Side-chain changes in an antibody Fv designed against a PaaX-like domain protein

The target is a protein from Candidatus Moranbacteria that contains a transcriptional repressor PaaX-like central Cas2-like domain. The sequence used may cover only one domain of the protein.

Target sequence: MGEKVNSILESKIAKSIVKNSVKTSGFICLALYEFGAITLEAFFPPNYSYAKPWRRLFSMYNYEKPDRRNVSENLKRLIEYGLVEKEGNFLKLTEYGKLIIKPAVQKRQIIKKKWDGKYRLVIFDIPEIRKKARVWLREELYLLNYTPLQKSVFIGKYPLTPDIVEKIKKLNLHDFVNYLLVDRVFDEKRLKFL

Starting Fv, heavy and light variable domains: VH: QVKLVESGGGVVQPGRSLRLSCEASGFTFSDFDMHWVRQAPGKGLEWVAVISSGGSYKYYADSVKGRFTISRDNSKNTVFMQMDSLRAEDTAVYYCHRRIDSFLNKKDYWGQGTLVTVSS VL: DIQMTQSPSTLSASVGDRVTITCRASQSIFSLLAWYQQKAGKAPKLLIYKASTLESGVPSRFSGSGSETDFTLTISSLQPDDVATYYCQQQFIPHGTFGQGTKVEIK

Folding the sequences together gives this model.
């Protein structure tokens, strides 16, 4: 069960991928998602010049050059938790790993696109008995750079990703969540922080 | 001394099948991924397939995908390639290749190749 | 698949000349590039791996450079024993594509 393996690790990886904060585990997963399978040695460059392609490819602004031990430890952890598998000299994401990483990659792609000039509102009134769903939705909205306008009303620039819409359906939350496209806001300069 | 010896090549008609074998000695075979690389007469090298050390991962060139199957038997130190639905363009010398692994400090080795000729 | 394009296809040079062969990848392969030498009738032989690391037993007149998409094999002083066809191969993903080869000849 993905929720029971390590939801904290999975959230950390998603944040690293979406926010470009370049934690080693997020970097490894993003690379394997983009290329499918990669030769192990690609993650152990002998010097800084070999790290430049990774930095350029993923637009890493806060890249810290990982050392060999840091990469080894993160790779071992990813294998232990079932997100990555290794055989011989090849690494790849497991099928479970792909399920965990795909939504983060989709969100990353959305917030890198040129903004269409429209705001989105998410308004929800999720019952207290469904508290886990409410917490989940808030976390997803923060990942997409939404911010609260008021209690249970969030505003953002980018559309919800398909994984969020699918999970709203799976959790039978459609009666509690409204998703609106906004053409104009009265006091738009309040939103400059977006 | 590392040795890779290919066998199973020959002359066959289009649409038929052949099974290539590569017998390895002089190293711990189960530690290594194994590759097939082919070379048509007068042409360049073409990577064909790889099988991981434990046999779990198999990758193929697009030109052979769906027709060729790589496999291994680590108890016999042997890698195989089943070649089905053979075409004239599959005519080549087929090499068994153990690629360098600089992480394990293990050298690159090639067999001498086995000729497959597909003609009517 | 990652395409590997070598240049030139054929190269003629005199003994003692500096020879340069280039290889371009269709996308970044970082530095996971190998150079192979193949003499007529023989299996290929590894010269260089990881773009610039010389395999043991290979003469020091061979060197490799480059990263990402553009790579170079250099023979500092061509010898008669270097008449061969040279191939680059990307080793970054499992589909280890070769370049089309560069035939080196003595004038």
């Amino acid at each position: 069960m993905g929720e029971k393996v390590n939801s904290i690790l999975e959230s950390k990886i998603a944040k690293s991928i979406v926010k470009n904060s370049v934690k080693t585990s997020g970097f490894i997963c993003l690379a394997l998602y983009e290329f499918g399978a990669i030769t192990l040695e690609a993650f152990f460059p002998p010097n800084y010049s070999y790290a430049k392609p990774w930095r350029r490819l993923f637009s890493m602004y806060n890249y810290e050059k990982p050392d060999r031990r840091n990469v080894s430890e993160n790779l071992k952890r990813l294998i232990e938790y079932g997100l990555v598998e290794k055989e011989g000299n090849f690494l790849k994401l497991t099928e479970y790993g792909k399920l965990i990483i795909k939504p983060a990659v989709q969100k990353r792609q959305i917030i890198k696109k040129k903004w269409d000039g429209k705001y989105r509102l998410v308004i929800f009134d999720i019952p207290e008995i469904r508290k886990k769903a409410r917490v989940w939705l808030r976390e997803e909205l923060y990942l997409l750079n939404y911010t609260p306008l008021q209690k249970s009303v969030f505003i953002g620039k980018y559309p919800l990703t398909p994984d969020i819409v699918e999970k709203i359906k799976k959790l039978n939350l459609h009666d509690f969540v409204n998703y609106l496209l906004v053409d104009r806001v009265f006091d738009e300069k309040r939103l400059k922080f977006l | 001394q590392v040795k890779l010896v290919e066998s199973g090549g020959g002359v066959v008609q289009p649409g038929r099948s052949l099974r290539l074998s590569c017998e390895a000695s002089g190293f711990t075979f189960s530690d290594f991924d194994m590759h097939w690389v082919r070379q048509a007469p007068g042409k360049g090298l073409e990577w064909v397939a790889v099988i991981s050390s434990g046999g779990s991962y198999k990758y193929y060139a697009d030109s052979v995908k769906g027709r060729f199957t790589i496999s291994r038997d680590n108890s016999k130190n042997t890698v195989f390639m089943q070649m089905d639905s053979l075409r004239a363009e599959d005519t080549a010398v087929y090499y068994c290749h153990r690629r360098i692994d600089s992480f394990l400090n293990k050298k690159d080795y090639w067999g001498q190749g086995t000729l497959v000729t597909v003609s009517s | 698949d990652i395409q590997m394009t070598q240049s030139p296809s054929t190269l003629s040079a005199s003994v003692g000349d500096r020879v340069t062969i280039t290889c371009r990848a269709s996308q970044s392969i970082f530095s996971l590039l190998a150079w192979y030498q193949q003499k007529a009738g023989k299996a290929p032989k590894l010269l260089i791996y990881k773009a610039s690391t010389l395999e043991s037993g290979v003469p020091s007149r061979f060197s490799g450079s480059g990263s990402e998409t553009d790579f170079t094999l250099t023979i500092s002083s061509l010898q008669p024993d270097d008449v061969a066809t040279y191939y680059c191969q990307q080793q970054f993903i499992p589909h280890g594509t070769f370049g089309q080869g560069t035939k080196v000849e003595i004038k």

Binder residues carry the prefix H: (heavy) or L: (light), and target residues have none. Numbering is sequential along each chain and follows no antibody scheme. All structures and outcomes here are model predictions, untested by experiment.

The site includes a strand-and-loop region from Glu85 to Lys92, a loop-and-helix stretch from Phe35 to Pro45, and a helical patch around Pro53. Each candidate is built on and compared with the reference, the best design so far, which is initially the starting Fv.

1. The candidate changes H:Tyr57 to Asn in CDR-H2, where the tyrosine lies against Glu85, Glu87 and Lys92. Relative to the reference, the predicted binding outcome is a loss. The asparagine hydrogen-bonds to the same residues but gives up the ring's packing; elsewhere, L:Phe30 gains Ala51 and L:Phe92 loses Trp54. Hydrogen bonds to charged groups that water already satisfies probably do not repay the lost surface. The tyrosine stays.

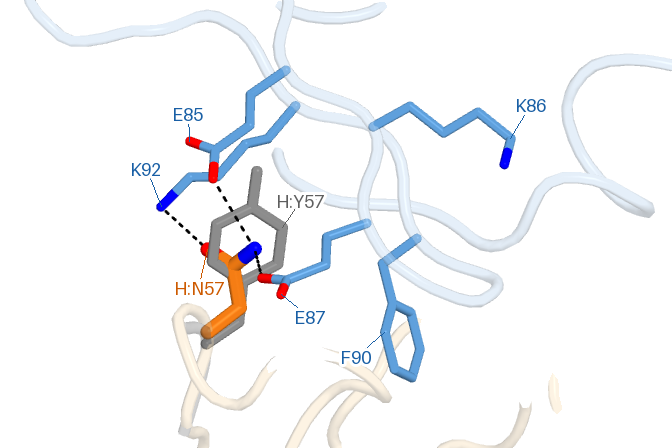
H:Tyr57 to Asn beside Glu85, Glu87 and Lys92, with the old side chain in gray, the new one in orange and target residues in blue. Each close-up shows one of several predicted models, with close polar atoms joined by dashes; the text goes by what most predictions agree on, which may be fewer bonds.

2. H:Tyr57 to Lys replaces the same ring over Glu85, Glu87 and Lys92. The modelled outcome is no real change in binding. The lysine keeps those packing contacts and forms a salt bridge with Glu85. Its long hydrocarbon stem and charge together appear to match the tyrosine without surpassing it, and the change is not kept.

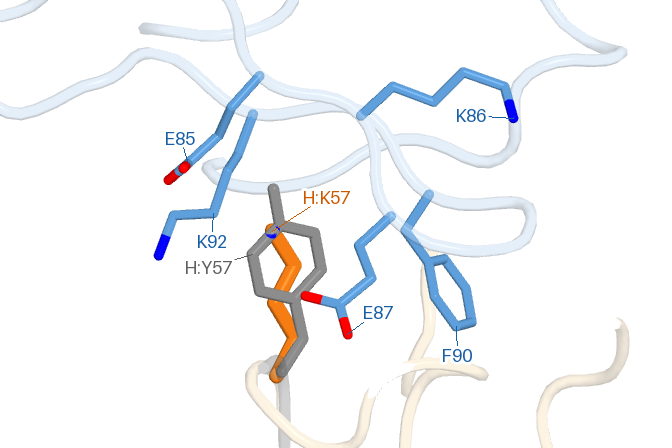
H:Tyr57 to Lys near Glu85, Glu87 and Lys92.

3. H:Asp101 to Thr alters a CDR-H3 residue that has no persistent contact with the target. The change is predicted to be affinity-neutral. The threonine touches Asn89, while L:Phe92 loses Trp54. The position seems too peripheral for the added contact to matter, and the reference stands.

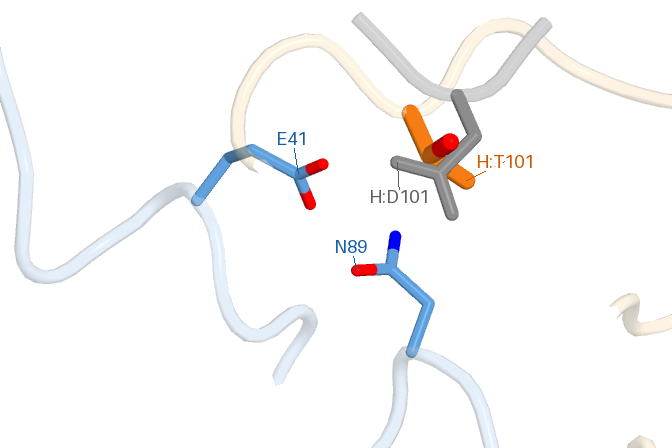
H:Asp101 to Thr with Glu41 and Asn89.

4. L:Phe30 to Gly removes a CDR-L1 ring that rests on Pro53 and Trp54. Against the reference, the computed result is a loss in binding. Glycine makes no lasting contact, and L:Phe92 shifts from Trp54 to Pro53. The likely cost is reduced cover of this nonpolar patch, perhaps with a more flexible loop. The change is discarded.

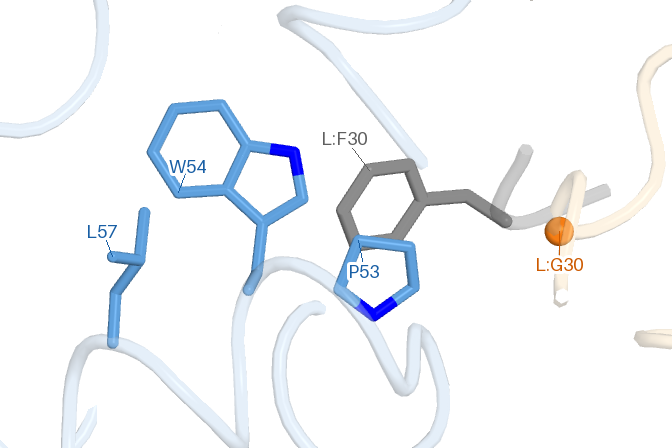
L:Phe30 to Gly beside Pro53, Trp54 and Leu57.

5. H:Tyr57 to Phe removes only the hydroxyl from the ring that contacts Glu85, Glu87 and Lys92. The predicted outcome is a gain in binding to the target. The phenylalanine retains those contacts and also reaches Phe90. Without a hydroxyl to accommodate, the ring may settle better against Phe90 and the hydrocarbon portions of the charged side chains. This candidate becomes the reference.

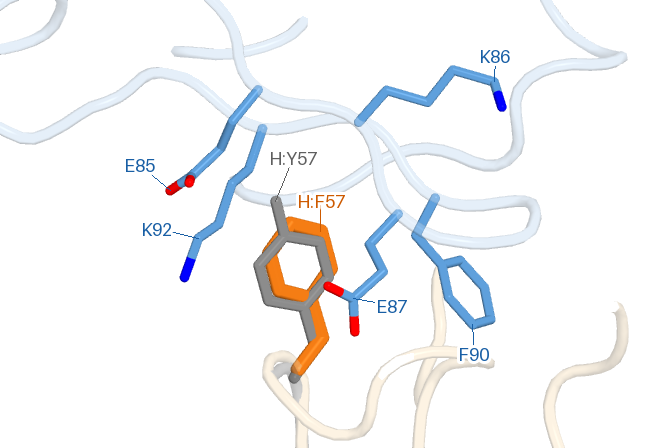
H:Tyr57 to Phe among Glu85, Glu87, Phe90 and Lys92.

6. The candidate combines H:Asp33 to Ser, H:Phe103 to Tyr and L:Phe30 to Gly. In the reference, H:Asp33 of CDR-H1 contacts Gly88 and Phe90 and hydrogen-bonds to the Asn89 backbone. H:Phe103 of CDR-H3 lies against Leu40, Glu41 and Phe44, and L:Phe30 covers Pro53, Trp54 and Leu57. The set is predicted to be strongly affinity-reducing. No reliable bound arrangement emerges, so new contacts cannot be described. The glycine was already unfavorable alone, but the share of each change here is unknown. None is kept.

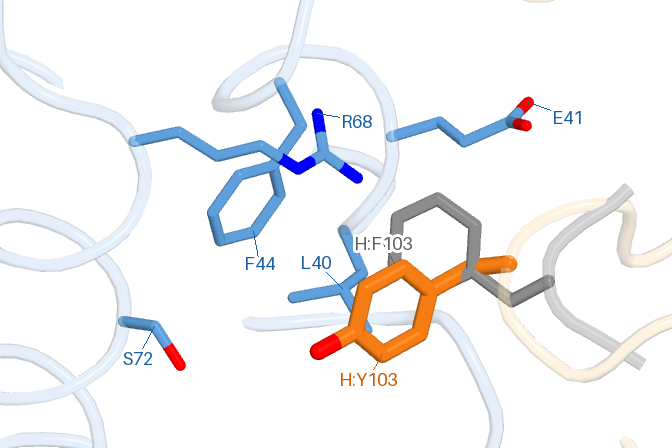
H:Phe103 to Tyr near Leu40, Glu41, Phe44 and Arg68.

7. H:Ser52 to Asp, H:Phe57 to Gln and H:Ser102 to Lys are made together. H:Ser52 of CDR-H2 sits against Glu87 and hydrogen-bonds to it, H:Phe57 spans Glu85, Glu87, Phe90 and Lys92, and H:Ser102 of CDR-H3 hydrogen-bonds to Glu41. Compared with the reference, the predicted binding outcome is a large loss. The model cannot place this Fv on the target with confidence. Repulsion between the new aspartate and Glu87 is a plausible cause, as is removal of the ring, but neither is isolated. The reference is unchanged.

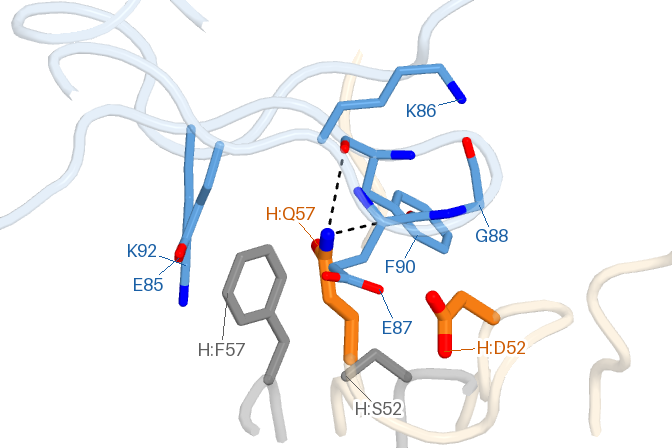
H:Phe57 to Gln and H:Ser52 to Asp around Glu85, Glu87, Phe90 and Lys92.

8. The changes are H:Asp101 to Asn, L:Phe30 to Leu and L:Gln91 to Ser. H:Asp101 only grazes Asn89, L:Phe30 contacts Pro53, Trp54 and Leu57, and L:Gln91 of CDR-L3 hydrogen-bonds to Thr39 through its own backbone. The computed outcome is a gain in binding. H:Asn101 lightly touches Glu41 and Asn89, L:Leu30 sits against Ala42, Ala51 and Pro53, and L:Ser91 preserves the backbone bond. Elsewhere, H:Ser52 reaches Phe90, H:Ser56 bonds to Glu85 and L:Ser28 meets Pro53, while a salt bridge from framework residue L:Glu68 to Arg56 disappears. The leucine may fit its nonpolar patch better, and removing a negative charge near Glu41 may help, but no single change can be credited. All three enter the new reference.

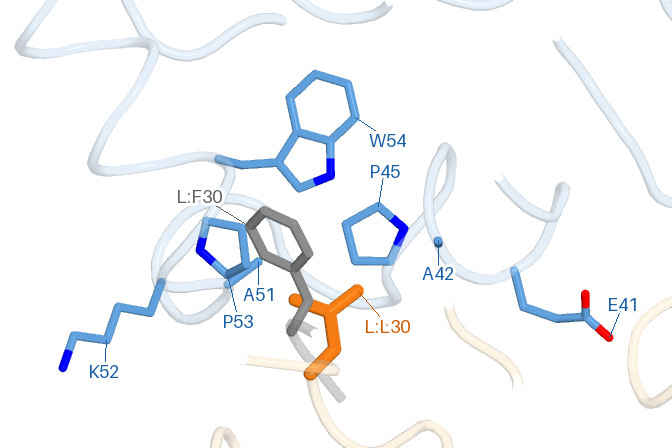
L:Phe30 to Leu among Ala42, Ala51, Pro53 and Trp54.

9. The candidate carries H:Ser52 to Ala, H:Asn101 to Ser and L:Phe92 to Tyr. H:Ser52 bonds to Glu87 and touches Phe90, and H:Asn101 brushes Glu41 and Asn89. L:Phe92 of CDR-L3 contacts Phe35, Ala42 and Pro53 while its backbone bonds to Thr39. The combination is predicted to be affinity-reducing. The alanine still touches Glu87 but loses the hydrogen bond and Phe90, and H:Ser101 only skims Asn89. The tyrosine keeps the Thr39 bonds but leaves Pro53, as does L:Ser28. The missing serine hydroxyl and the reduced cover of Pro53 are both possible causes, and the set is dropped.

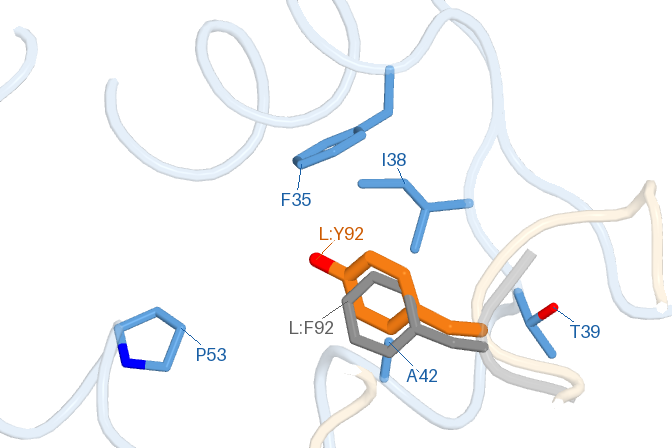
L:Phe92 to Tyr with Phe35, Thr39, Ala42 and Pro53.

10. H:Gly55 to Arg adds a long, positive side chain at a CDR-H2 position whose backbone hydrogen-bonds to Glu87. Relative to the reference, the predicted binding outcome is essentially even. The backbone bond persists, and no salt bridge forms despite the nearby glutamate. The side chain probably points into solvent. The glycine is retained.

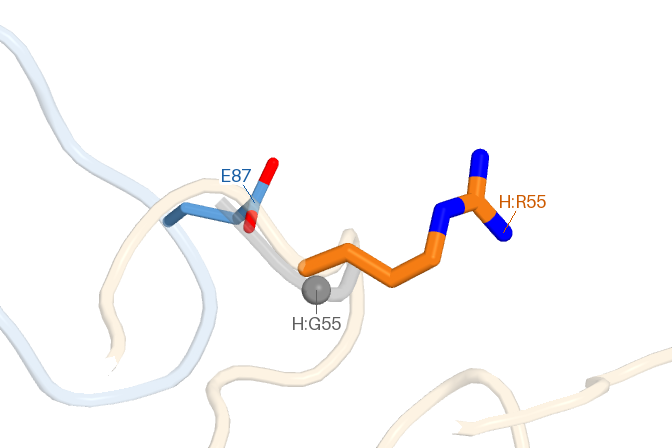
H:Gly55 to Arg beside Glu87.

11. H:Gly55 to Tyr places an aromatic ring at the same position, where the glycine binds Glu87 through its backbone. The expected outcome is no real change in binding. Again the backbone bond is the only contact, suggesting that this position tolerates bulk but offers it nothing to bind. The reference stays.

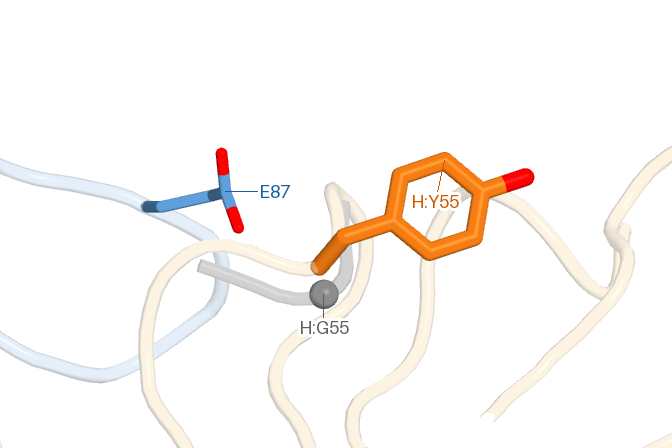
H:Gly55 to Tyr beside Glu87.

12. H:Ser52 to Asn enlarges the residue that bonds to Glu87 and lies against Glu87 and Phe90. The change is predicted to be strongly affinity-reducing. The asparagine keeps these contacts and adds a bond to the Glu87 backbone, but its neighbors give way: H:Gly55 loses its bond to Glu87, H:Ser56 its bond to Glu85, and H:Asp33 its contact with Gly88. The larger amide probably crowds the loop where it wraps around Glu87. The serine remains.

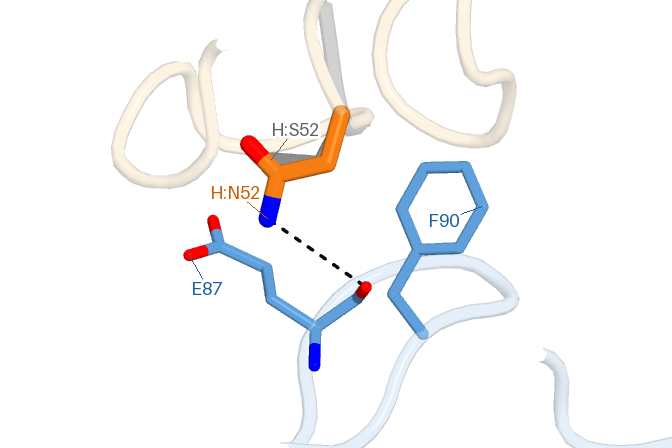
H:Ser52 to Asn with Glu87 and Phe90.

13. L:Pro94 to Leu replaces a CDR-L3 proline nestled against Ala37, Ile38 and Phe90. Against the reference, the modelled binding outcome is a large loss. The leucine contacts Thr39 and Phe90 but leaves Ala37 and Ile38. The H:Phe103 backbone gains a bond to Glu41, and H:Ser56 loses its bond to Glu85. Proline's compact ring likely both fits this junction and stiffens the loop that binds Thr39, which leucine's hydrophobicity cannot replace. The proline is kept.

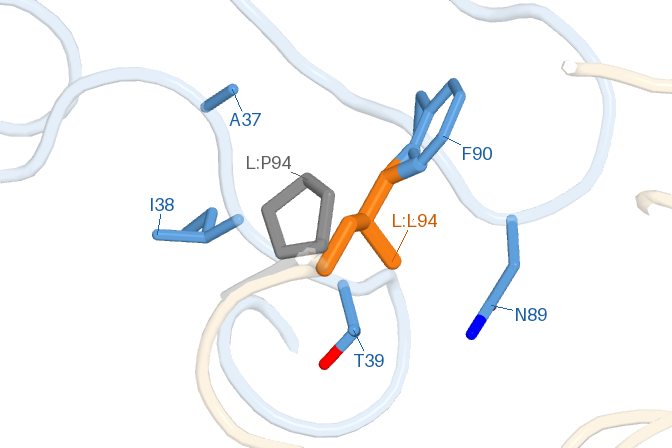
L:Pro94 to Leu among Ala37, Ile38, Thr39 and Phe90.

14. The changes are H:Ser53 to Gly, L:Leu30 to Phe and L:Ser91 to Arg. H:Ser53 of CDR-H2 bonds to the Gly88 backbone, L:Leu30 contacts Ala42, Ala51 and Pro53, and the L:Ser91 backbone bonds to Thr39. The predicted outcome is a loss of binding. H:Gly53 is left with only a faint contact to Gly88, the phenylalanine lies on Pro53 and Trp54, and the arginine keeps the backbone bond without adding a contact. The H:Phe57 backbone gains a bond to Glu87, but H:Gly54 loses its own, and H:Ser52 and H:Ser56 lose Phe90 and Glu85, respectively. A looser CDR-H2 or a poorer fit at L:30 could be responsible. None of the changes is carried forward.

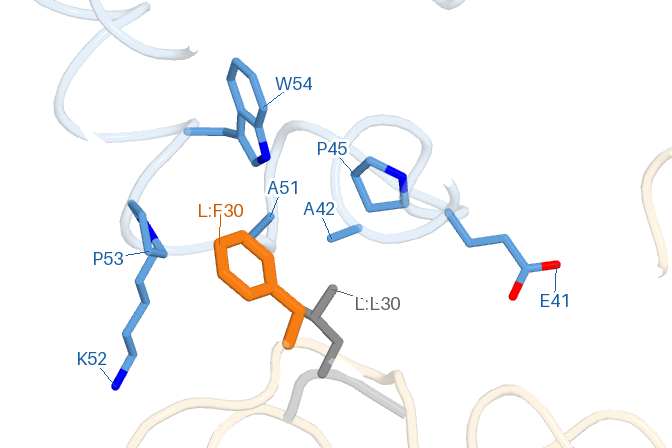
L:Leu30 to Phe near Ala42, Ala51, Pro53 and Trp54.

15. H:Tyr59 to Trp enlarges a CDR-H2 ring that rests on Ala37. The change is computed to be affinity-neutral. The tryptophan keeps Ala37 and reaches Phe90, while H:Phe57 loses Leu91, L:Pro94 loses Ile38 and H:Ser56 loses its bond to Glu85. The added surface appears to be offset by the displacement of neighbors, and the tyrosine stays.

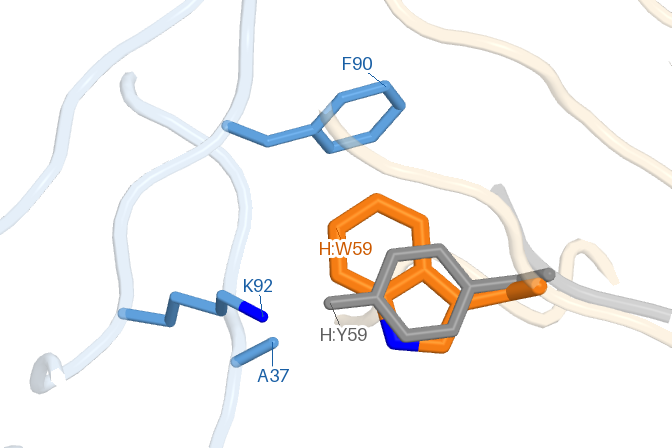
H:Tyr59 to Trp with Ala37, Phe90 and Lys92.

16. H:Phe57 to Tyr restores the hydroxyl on a ring that now contacts Glu85, Glu87, Phe90, Leu91 and Lys92. Compared with the reference, the predicted binding outcome is a large loss. The tyrosine bonds to Glu85 but no longer reaches Leu91, and the bond from H:Ser56 to Glu85 disappears. The hydroxyl may pull the ring from its best seat. Candidate 15 loses the same contacts with no evident penalty, so they do not explain the size of the effect, although its direction agrees with candidate 5. The phenylalanine is retained.

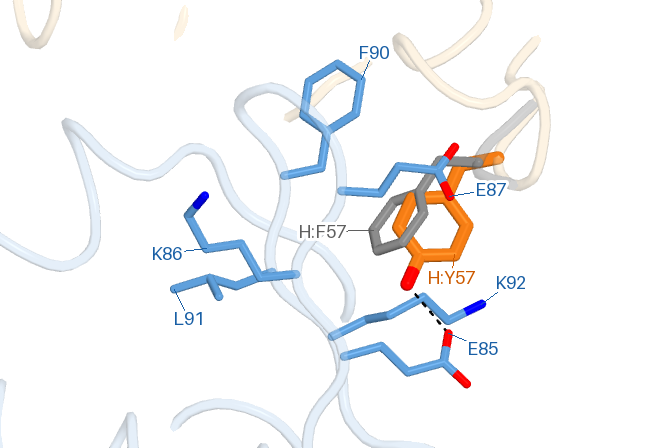
H:Phe57 to Tyr among Glu85, Glu87, Phe90, Leu91 and Lys92.

The best design overall is candidate 8, which carries H:Tyr57 to Phe, H:Asp101 to Asn, L:Phe30 to Leu and L:Gln91 to Ser. It is predicted to bind far better than the starting Fv, and its interface is modelled with confidence.

Final Fv: VH: QVKLVESGGGVVQPGRSLRLSCEASGFTFSDFDMHWVRQAPGKGLEWVAVISSGGSFKYYADSVKGRFTISRDNSKNTVFMQMDSLRAEDTAVYYCHRRINSFLNKKDYWGQGTLVTVSS VL: DIQMTQSPSTLSASVGDRVTITCRASQSILSLLAWYQQKAGKAPKLLIYKASTLESGVPSRFSGSGSETDFTLTISSLQPDDVATYYCQQSFIPHGTFGQGTKVEIK

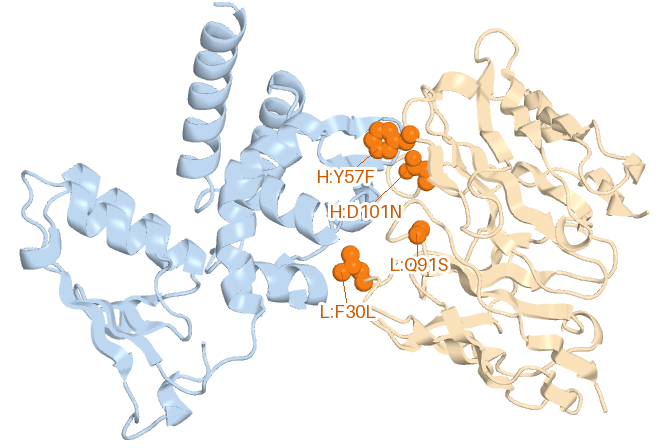
The whole final complex, with the target in pale blue, the binder in pale orange and side chains that differ from the start as orange spheres.

On the strand region, the predictions favor phenylalanine at H:57, lying across Phe90 and the surrounding charged side chains. Around Glu87 and Gly88 they favor an undisturbed CDR-H2 hydrogen-bond network, with a small hydroxyl side chain at H:52. On the light chain, they favor proline at L:94 and a nonpolar side chain at L:30 against Pro53, with leucine present in the best design. H:Asp33, H:Ser53, H:Phe103 and L:Phe92 also carry the modelled interface, but their preferences are less certain because they were changed only in combinations.

The changes tried at H:55 and H:59, and threonine at H:101, make little predicted difference. The predictions argue against tyrosine or asparagine at H:57, asparagine at H:52, glycine at L:30 and leucine at L:94. In these models, a new hydrogen bond to the target does not compensate for lost packing or a disturbed loop.